Student: The target is very short patch repair endonuclease, a bacterial enzyme that nicks DNA beside T:G mismatches.

Its sequence is: MTDVVSSEKRSQMMSGIRSKNTGPEMIVRRELHARGFRYRLHAKELPGKPDLVFPRYRCVVMVHGCFWHGHDCHLFKLPGTRVDFWLAKINRNRQRDIEVREALQAQSWRVLEVWECDLRASKKFGYIPLVDRIENWICAEGT

The starting design is a 63-residue minibinder: GDEDMEGLRQFVRNFEDMEEDGASPEEMRLLFDAFRRIFRAQGLGAEAFEALDKLRELFEAEQ

The predicted pose of the binder on its target:
């Protein structure tokens, strides 16, 4: 039995969560904007719907969750049950990440991946060293 | 807080990806279980758990 009201409520709630620009990503974006960078958010027309798109520099920044993308770090630990299911899911996601990067690069976009663990570790430094690294990468112009 | 919302955004991204991949309701329940454990391990607060539990409640009502 399908509850149409519950489906609508869940979809609205998830849309609200998805559209909120809060937390570490927001702080990093605010600092980049203060430094003069202009960007688009979550461009649906690009492969992988990159989190940040900088058209002036022909580059994108992807923010990756460490669990979902299988990052070798302290935030990633496979659940103790259904290991075969999670390995298959994570490996599929890693393959999709490769395909997305290749598709973006085929369209001449430079791609920077920023990991959840980097964002969390940067909080105690006010995110300044992380923003510096992102700025330096954006401005390198591929040389 | 801000970390609670980032955890929820990661959940939503994974939920939507699994929907696109055609995951069964049972597989979606595994996702809910996994993220509840992740939220606990990361020390997230009441806002994250309440939202996750509400999303699960709504999901189960759809089945």

Where does it sit on the target?

Tutor: Its three helices cover a broad site. Helix 1 runs across the target's Met14, Ile17, Arg18 and Trp68. Helix 2 meets the target's aromatic Phe67, Phe85 and Trp86, and helix 3 follows the target helix bearing Ser6, Arg10 and Met13. All structures and binding outcomes here come from computation rather than measurement.

Student: Call the best design so far the parent. If the starting binder carries Glu6→Asp + Asp21→Glu, does its predicted binding get stronger?

Tutor: Yes, it gets stronger, and this variant becomes the parent. The binder's Glu6 has no stable contact, whereas the shorter Asp6 rests against target Pro24. Further along helix 1, lengthening residue 21 moves its salt bridge from target Arg96 to Lys89. Both replacements keep their charge, so reach probably matters, though neither can be credited alone.

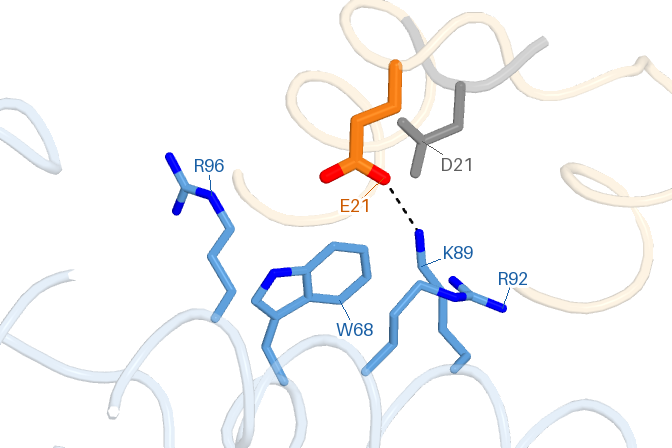
Asp21→Glu is shown with the old side chain gray, the new one orange, and target Trp68, Lys89, Arg92 and Arg96 blue. In every panel, a dashed line is a polar contact in that particular model; only those that persist from model to model count as bonds in the text.

Student: Is Arg37→Glu bad news for predicted binding?

Tutor: No, it's very good news. On helix 2, Arg37 only grazes target Gly80 and Thr81, while Glu37 hydrogen-bonds to the Gly80 backbone. A carboxylate can accept a bond from a backbone NH, which may secure this loop. The replacement is carried forward. In the new parent, binder Asp6 also pairs with target Lys123, and binder Glu21 reaches both Lys89 and Arg96.

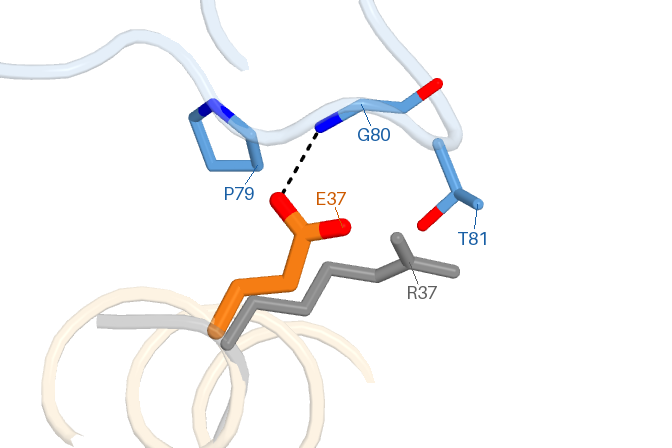
Arg37→Glu is shown beside target Pro79, Gly80 and Thr81.

Student: Is the Asp17→Ile + Ala34→Val variant expected to bind better than the parent?

Tutor: No, it's a far poorer binder in the prediction. Residue 17, on helix 1, lies against target Trp68 either way. On helix 2, Val34 keeps alanine's contacts with target Pro79 and Trp86 and adds Phe67. Branched valine may crowd that space, or losing the acid at 17 may hurt; the contacts don't settle it.

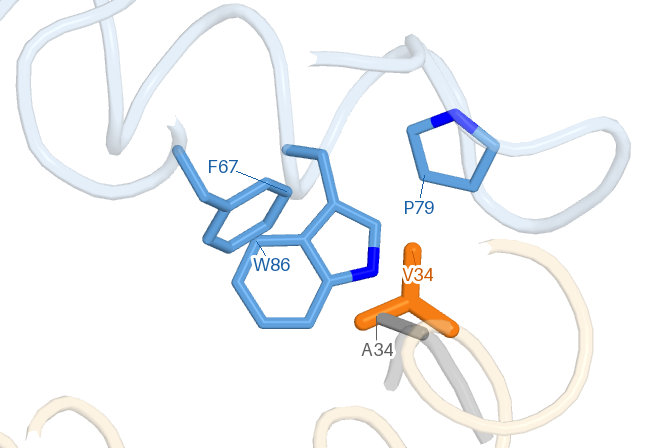
Ala34→Val is shown among target Phe67, Pro79 and Trp86.

Student: Which label fits the prediction for Glu21→Tyr + Leu58→Ala: beneficial, detrimental or neutral?

Tutor: Detrimental, by a wide margin. Tyr21 gives up both salt bridges for contacts with target Trp68, His69, Asn93 and Arg96 and a hydrogen bond to Asp97. On helix 3, Leu58 covers target Ser6, Lys9 and Arg10, but alanine reaches only Arg10, and binder Lys54 loses target Met13. Lost charge pairing and thinner packing could both contribute.

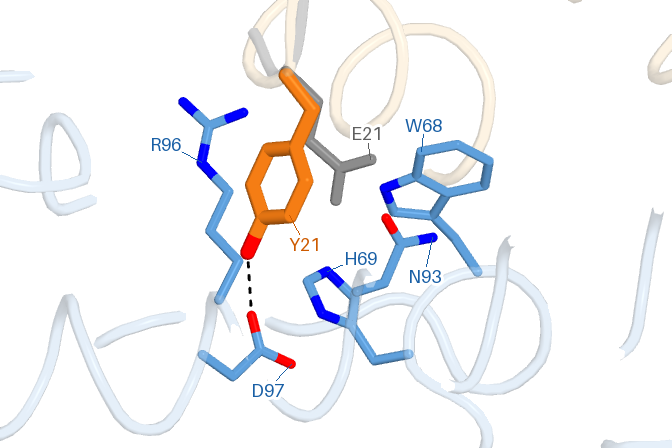
Glu21→Tyr is shown with target Trp68, His69, Asn93, Arg96 and Asp97, the old binder superimposed on the new pose.

Student: True or false: Glu21→Ile boosts the computed affinity.

Tutor: False; it goes down. Isoleucine merely brushes target Lys89 and cannot replace glutamate's salt bridges to Lys89 and Arg96. Binder Asp2 also loses its bridge to target Lys123. This single replacement suggests that the basic patch facing position 21 prefers an acid.

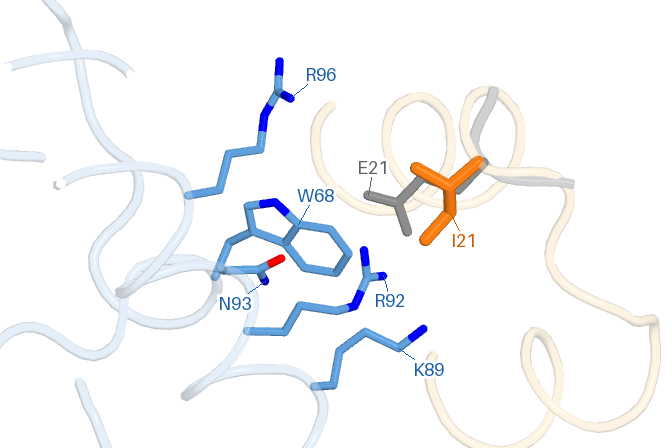
Glu21→Ile is shown near target Trp68, Lys89, Arg92, Asn93 and Arg96.

Student: Does Leu55→Phe let the modelled binder engage the target more strongly?

Tutor: No, about as strongly, so the parent stays. Both side chains sit on helix 3 against target Met13 and Met14. Elsewhere, binder Phe15 trades target Arg10 and Met14 for Val4, and binder Met5 loses Ile17. Binder Glu19 bonds to the target's Val4 backbone but approaches its like-charged Asp3. These gains and losses may cancel.

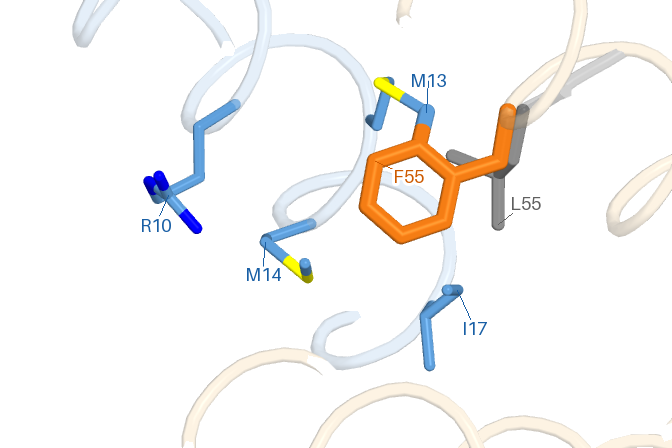
Leu55→Phe is shown with target Arg10, Met13, Met14 and Ile17.

Student: If the binder carries Phe35→Ile + Leu58→Gly, does binding get stronger?

Tutor: No, it is predicted to weaken instead. On helix 2, Phe35 touches target Phe67, while Ile35 finds no lasting partner. Gly58 gives up leucine's hold on target Ser6, Lys9 and Arg10, scarcely reaching the last. Binder Glu62 loses target Ser6, although binder Phe11 gains Met14. Both replacements remove nonpolar surface, and glycine may also loosen its helix, so either could be responsible.

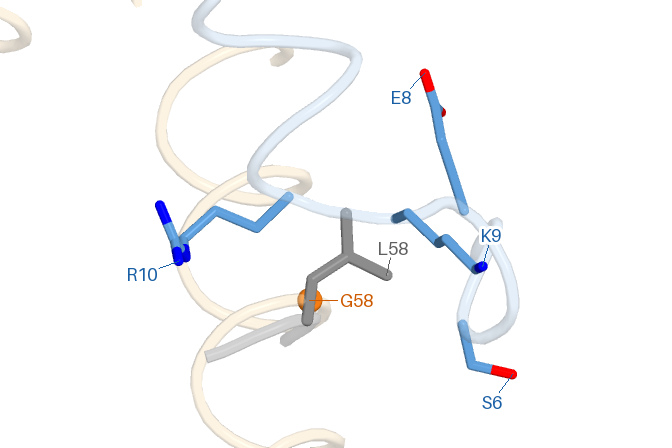
Leu58→Gly is shown opposite target Ser6, Glu8, Lys9 and Arg10.

Student: Is Arg9→Leu + Leu55→Glu bad news for binding?

Tutor: No, the prediction is neither good nor bad, and the parent is kept. On helix 1, Arg9 skims several target residues, including Ile17, Arg18 and Pro24, whereas Leu9 settles against Arg18. Glu55 still meets target Met13 and Met14, presumably through its methylene groups. Position 55 looks tolerant, though the two replacements could offset each other.

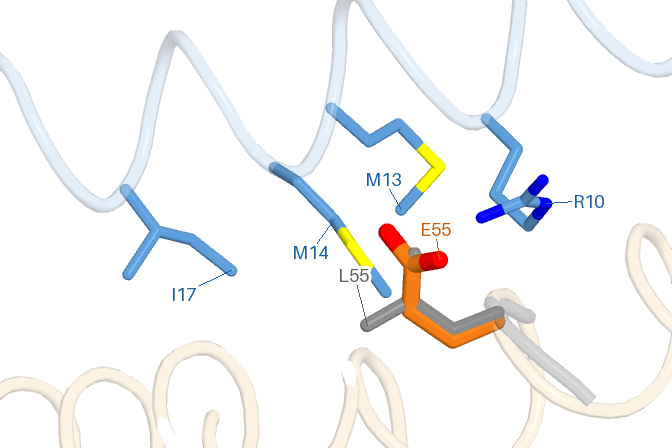
Leu55→Glu is shown beside target Arg10, Met13, Met14 and Ile17.

Student: Is the Lys54→Arg variant a better binder than the parent?

Tutor: No, they're predicted to be on par, so lysine stays. Either residue on helix 3 leans against target Met13. Arginine also brings its positive charge near target Lys9, with no evident net cost. The long stalk that both share may be all this contact needs.

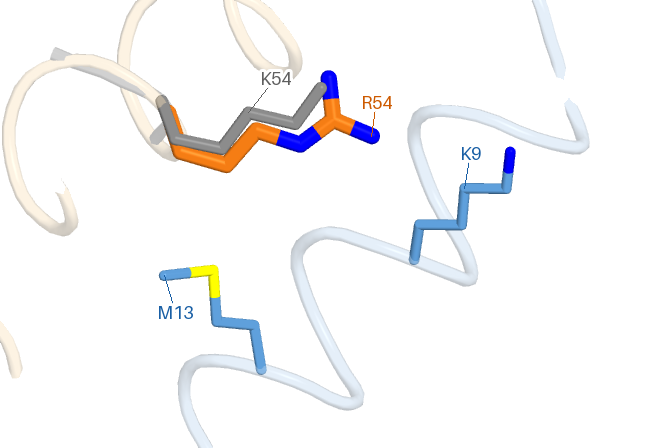
Lys54→Arg is shown with target Lys9 and Met13.

Student: Choose one label for the computed effect of Leu30→Glu: beneficial, detrimental or neutral.

Tutor: Detrimental. Leu30, on helix 2, nestles against target Arg82, Phe85 and Trp86. Glutamate keeps those neighbours and adds a salt bridge to Arg82, while binder Gln42 loses target Leu75. Stripping water from a carboxylate beside aromatic rings probably costs more than the bridge returns.

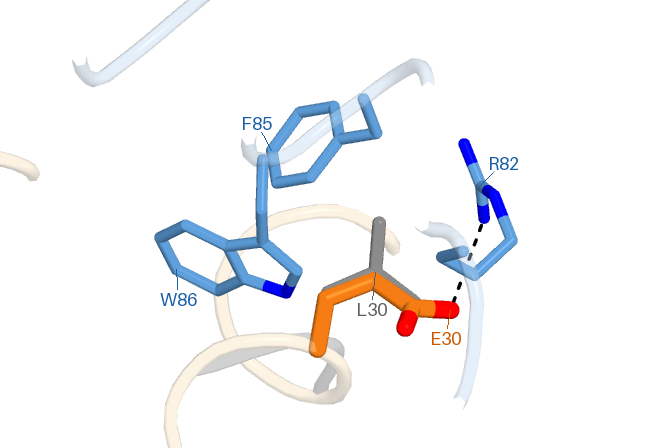
Leu30→Glu is shown among target Arg82, Phe85 and Trp86.

Student: True or false: Asp17→Glu raises the predicted affinity.

Tutor: False; it stays level, and aspartate is retained. The longer Glu17 preserves the contact with target Trp68 and adds a hydrogen bond to it. That bond may only just repay the cost of displacing water and restraining a more flexible side chain.

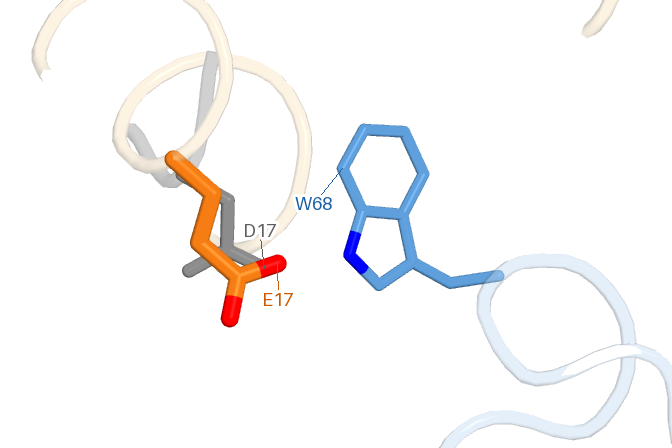
Asp17→Glu is shown next to target Trp68.

Student: Does Glu16→Pro let the binder engage more strongly?

Tutor: No, much less strongly in the prediction. Proline keeps the contact with target Met14 but loses the salt bridge to Arg18. Binder Glu21 and Gln42 lose target Lys89 and Leu75 respectively, although binder Met18 gains Phe85 and Trp86. Lacking a backbone NH, proline probably distorts helix 1 as well as removing a charge pair.

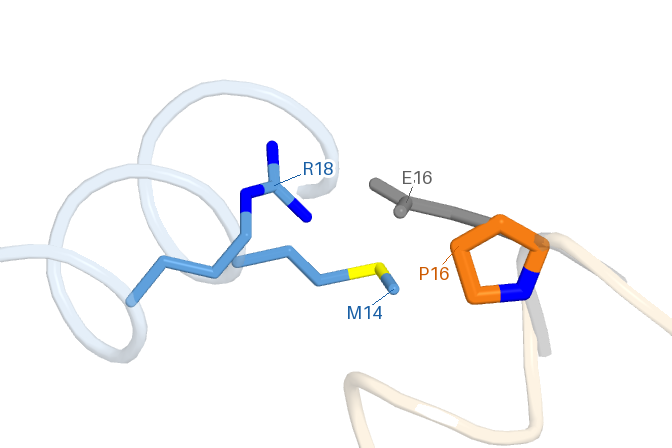
Glu16→Pro is shown with target Met14 and Arg18.

Student: If the binder carries Asp6→Glu + Gln10→Glu, does modelled binding strengthen?

Tutor: No, it weakens sharply. Asp6 pairs with target Lys123, whereas Glu6 lies near the target's acidic Glu25. Gln10, also on helix 1, rests against target Glu116, so making it glutamate puts like charges together there too. Despite some new contacts elsewhere, binder Asp2 loses its Lys123 bridge and Asp17 loses target Trp68. Repulsion is a plausible cause, with each replacement's share unknown.

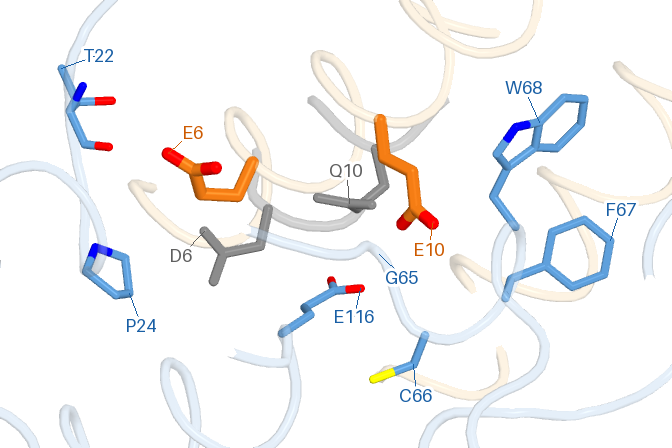
Asp6→Glu + Gln10→Glu is shown with target residues including Thr22, Pro24, Phe67, Trp68 and Glu116.

Student: Is Glu19→Lys bad news for computed binding?

Tutor: No, neither good nor bad, and the parent stands. Glu19 on helix 1 forms a salt bridge with target Arg10, and lysine puts a positive charge there instead. The contacts don't explain why this reversal is tolerated.

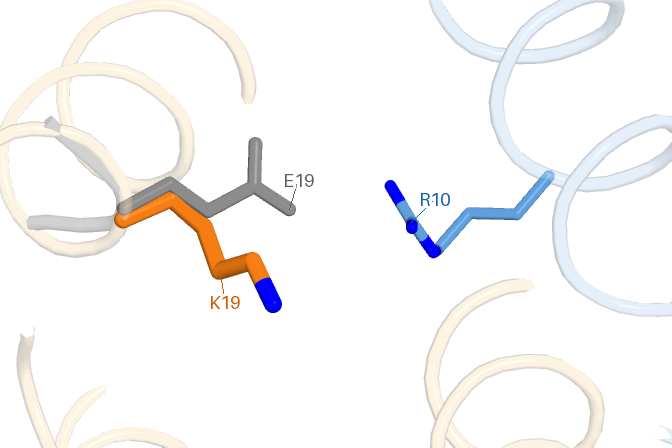
Glu19→Lys is shown beside target Arg10.

Student: Is the Ala34→Arg variant a better binder than the parent?

Tutor: No, it's predicted to be far poorer. Arginine retains target Pro79 and Trp86, adds Phe67 and hydrogen-bonds to the Lys77 backbone, while binder Gln42 loses target Leu75. A bulky, charged residue seems ill suited to this nonpolar niche despite its extra contacts. A need for small size would also fit the variant containing Val34.

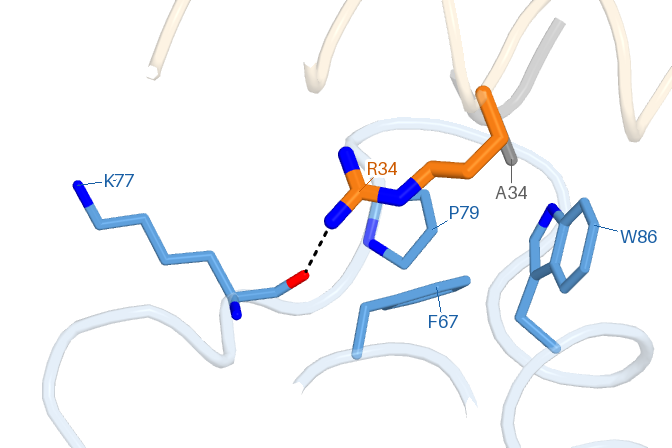
Ala34→Arg is shown among target Phe67, Lys77, Pro79 and Trp86.

Student: Is Glu27→Leu + Ala61→Asn predicted to be beneficial, detrimental or neutral?

Tutor: Detrimental. Residue 27 on helix 2 touches target Phe85 in both forms. On helix 3, Ala61 hardly reaches target Asp3 and Ser6, whereas Asn61 hydrogen-bonds to Ser6. Binder Glu37 gains a bond to target Thr81, but binder Leu30 loses Trp86. That lost packing may outweigh the polar gains, though it can't be assigned to either replacement.

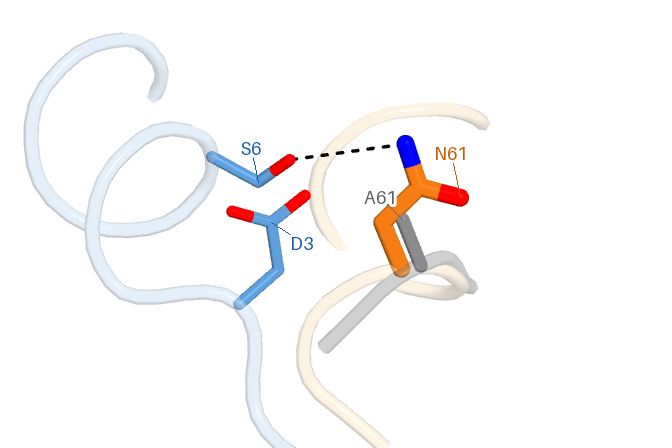
Ala61→Asn is shown near target Asp3 and Ser6.

Student: True or false: Leu31→Val + Glu62→Ala boosts the expected affinity.

Tutor: False; it drops steeply. Shortening Leu31 on helix 2 nearly removes its contact with target Trp86. On helix 3, Glu62 lies along target Ser6, Ser7 and Arg10 and forms a salt bridge with that arginine; alanine makes only glancing contacts. Binder Phe15 also loses Arg10, although Leu55 gains it. Two separate anchors may be weakened together.

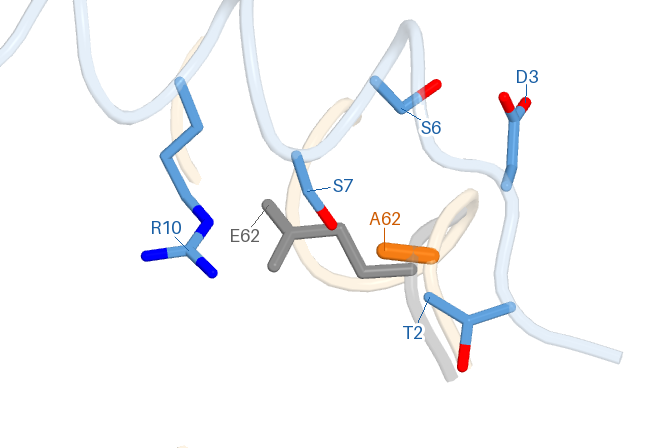
Glu62→Ala is shown with target Thr2, Asp3, Ser6, Ser7 and Arg10.

Student: Does Asn14→Gly let the binder hold the target more strongly?

Tutor: No, less strongly, as modelled. Asn14 on helix 1 lies against target Trp68, which glycine can scarcely reach. Both the missing side chain and glycine's poor helix-forming tendency could contribute.

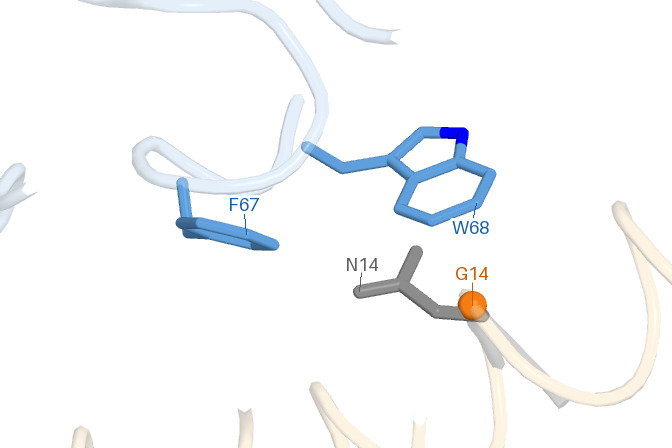
Asn14→Gly is shown beside target Phe67 and Trp68.

Student: If the binder carries Ile38→Arg, does predicted binding get stronger?

Tutor: No, it stays about the same. On helix 2, arginine maintains isoleucine's contact with target Phe67, adding a hydrogen bond to the Leu75 backbone and a salt bridge to Glu116. Binder Gln42 loses its Leu75 contact. That loss and the cost of confining a long, charged side chain may balance the gains, and isoleucine stays.

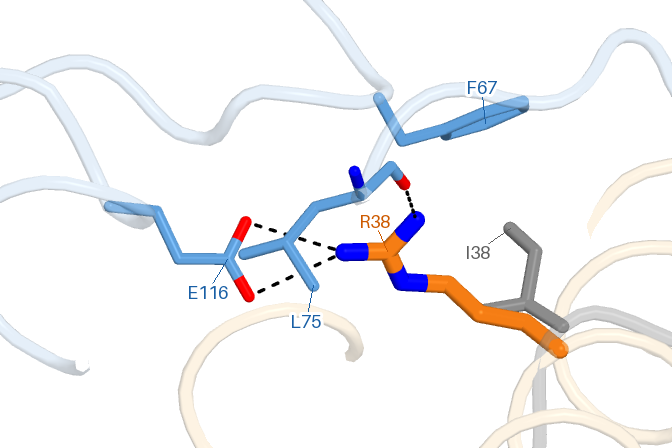
Ile38→Arg is shown with target Phe67, Leu75 and Glu116.

Student: Which design is best overall?

Tutor: The one carrying Glu6→Asp + Asp21→Glu + Arg37→Glu. It is predicted to bind far better than the start, and its interface is modelled with confidence.

Its sequence is: GDEDMDGLRQFVRNFEDMEEEGASPEEMRLLFDAFREIFRAQGLGAEAFEALDKLRELFEAEQ

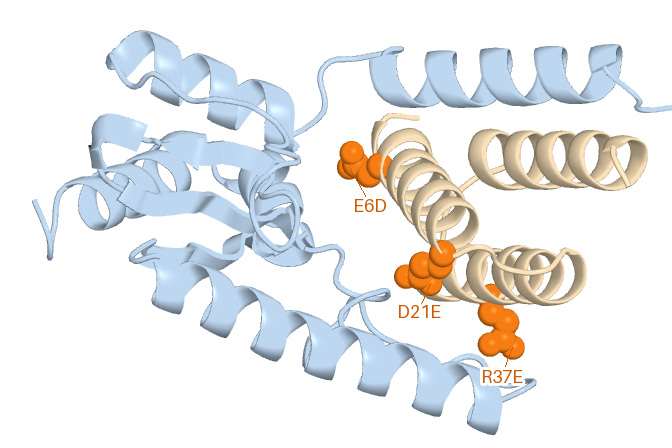
The whole final complex is shown with the target pale blue, the binder pale orange, and the side chains that differ from the start as orange spheres.

Student: What does this target want from a binder?

Tutor: The predictions favor well-placed acids around a nonpolar contact surface. The clearest cases are binder Glu37 at the target's Gly80 backbone and binder Glu21 at its Lys89 and Arg96. Binder Asp6, Glu16 and Glu62 pair with target Lys123, Arg18 and Arg10 respectively, though those bridges' individual worth is less certain.

On helix 2, they favor nonpolar Leu30 and small Ala34 against target Trp86, and on helix 1, Asn14 over glycine against target Trp68. Paired replacements also suggest keeping the bulk of binder Leu31, Phe35 and Leu58. Binder positions 17, 19, 38, 54 and 55 each accept an alternative without gain.

The predictions argue against proline or glycine within the contacting helices, an acid at binder position 30, bulk at 34, and probably acids facing target Glu25 and Glu116. An added hydrogen bond or salt bridge is no guarantee of better predicted binding, because the whole side chain has to suit its surroundings.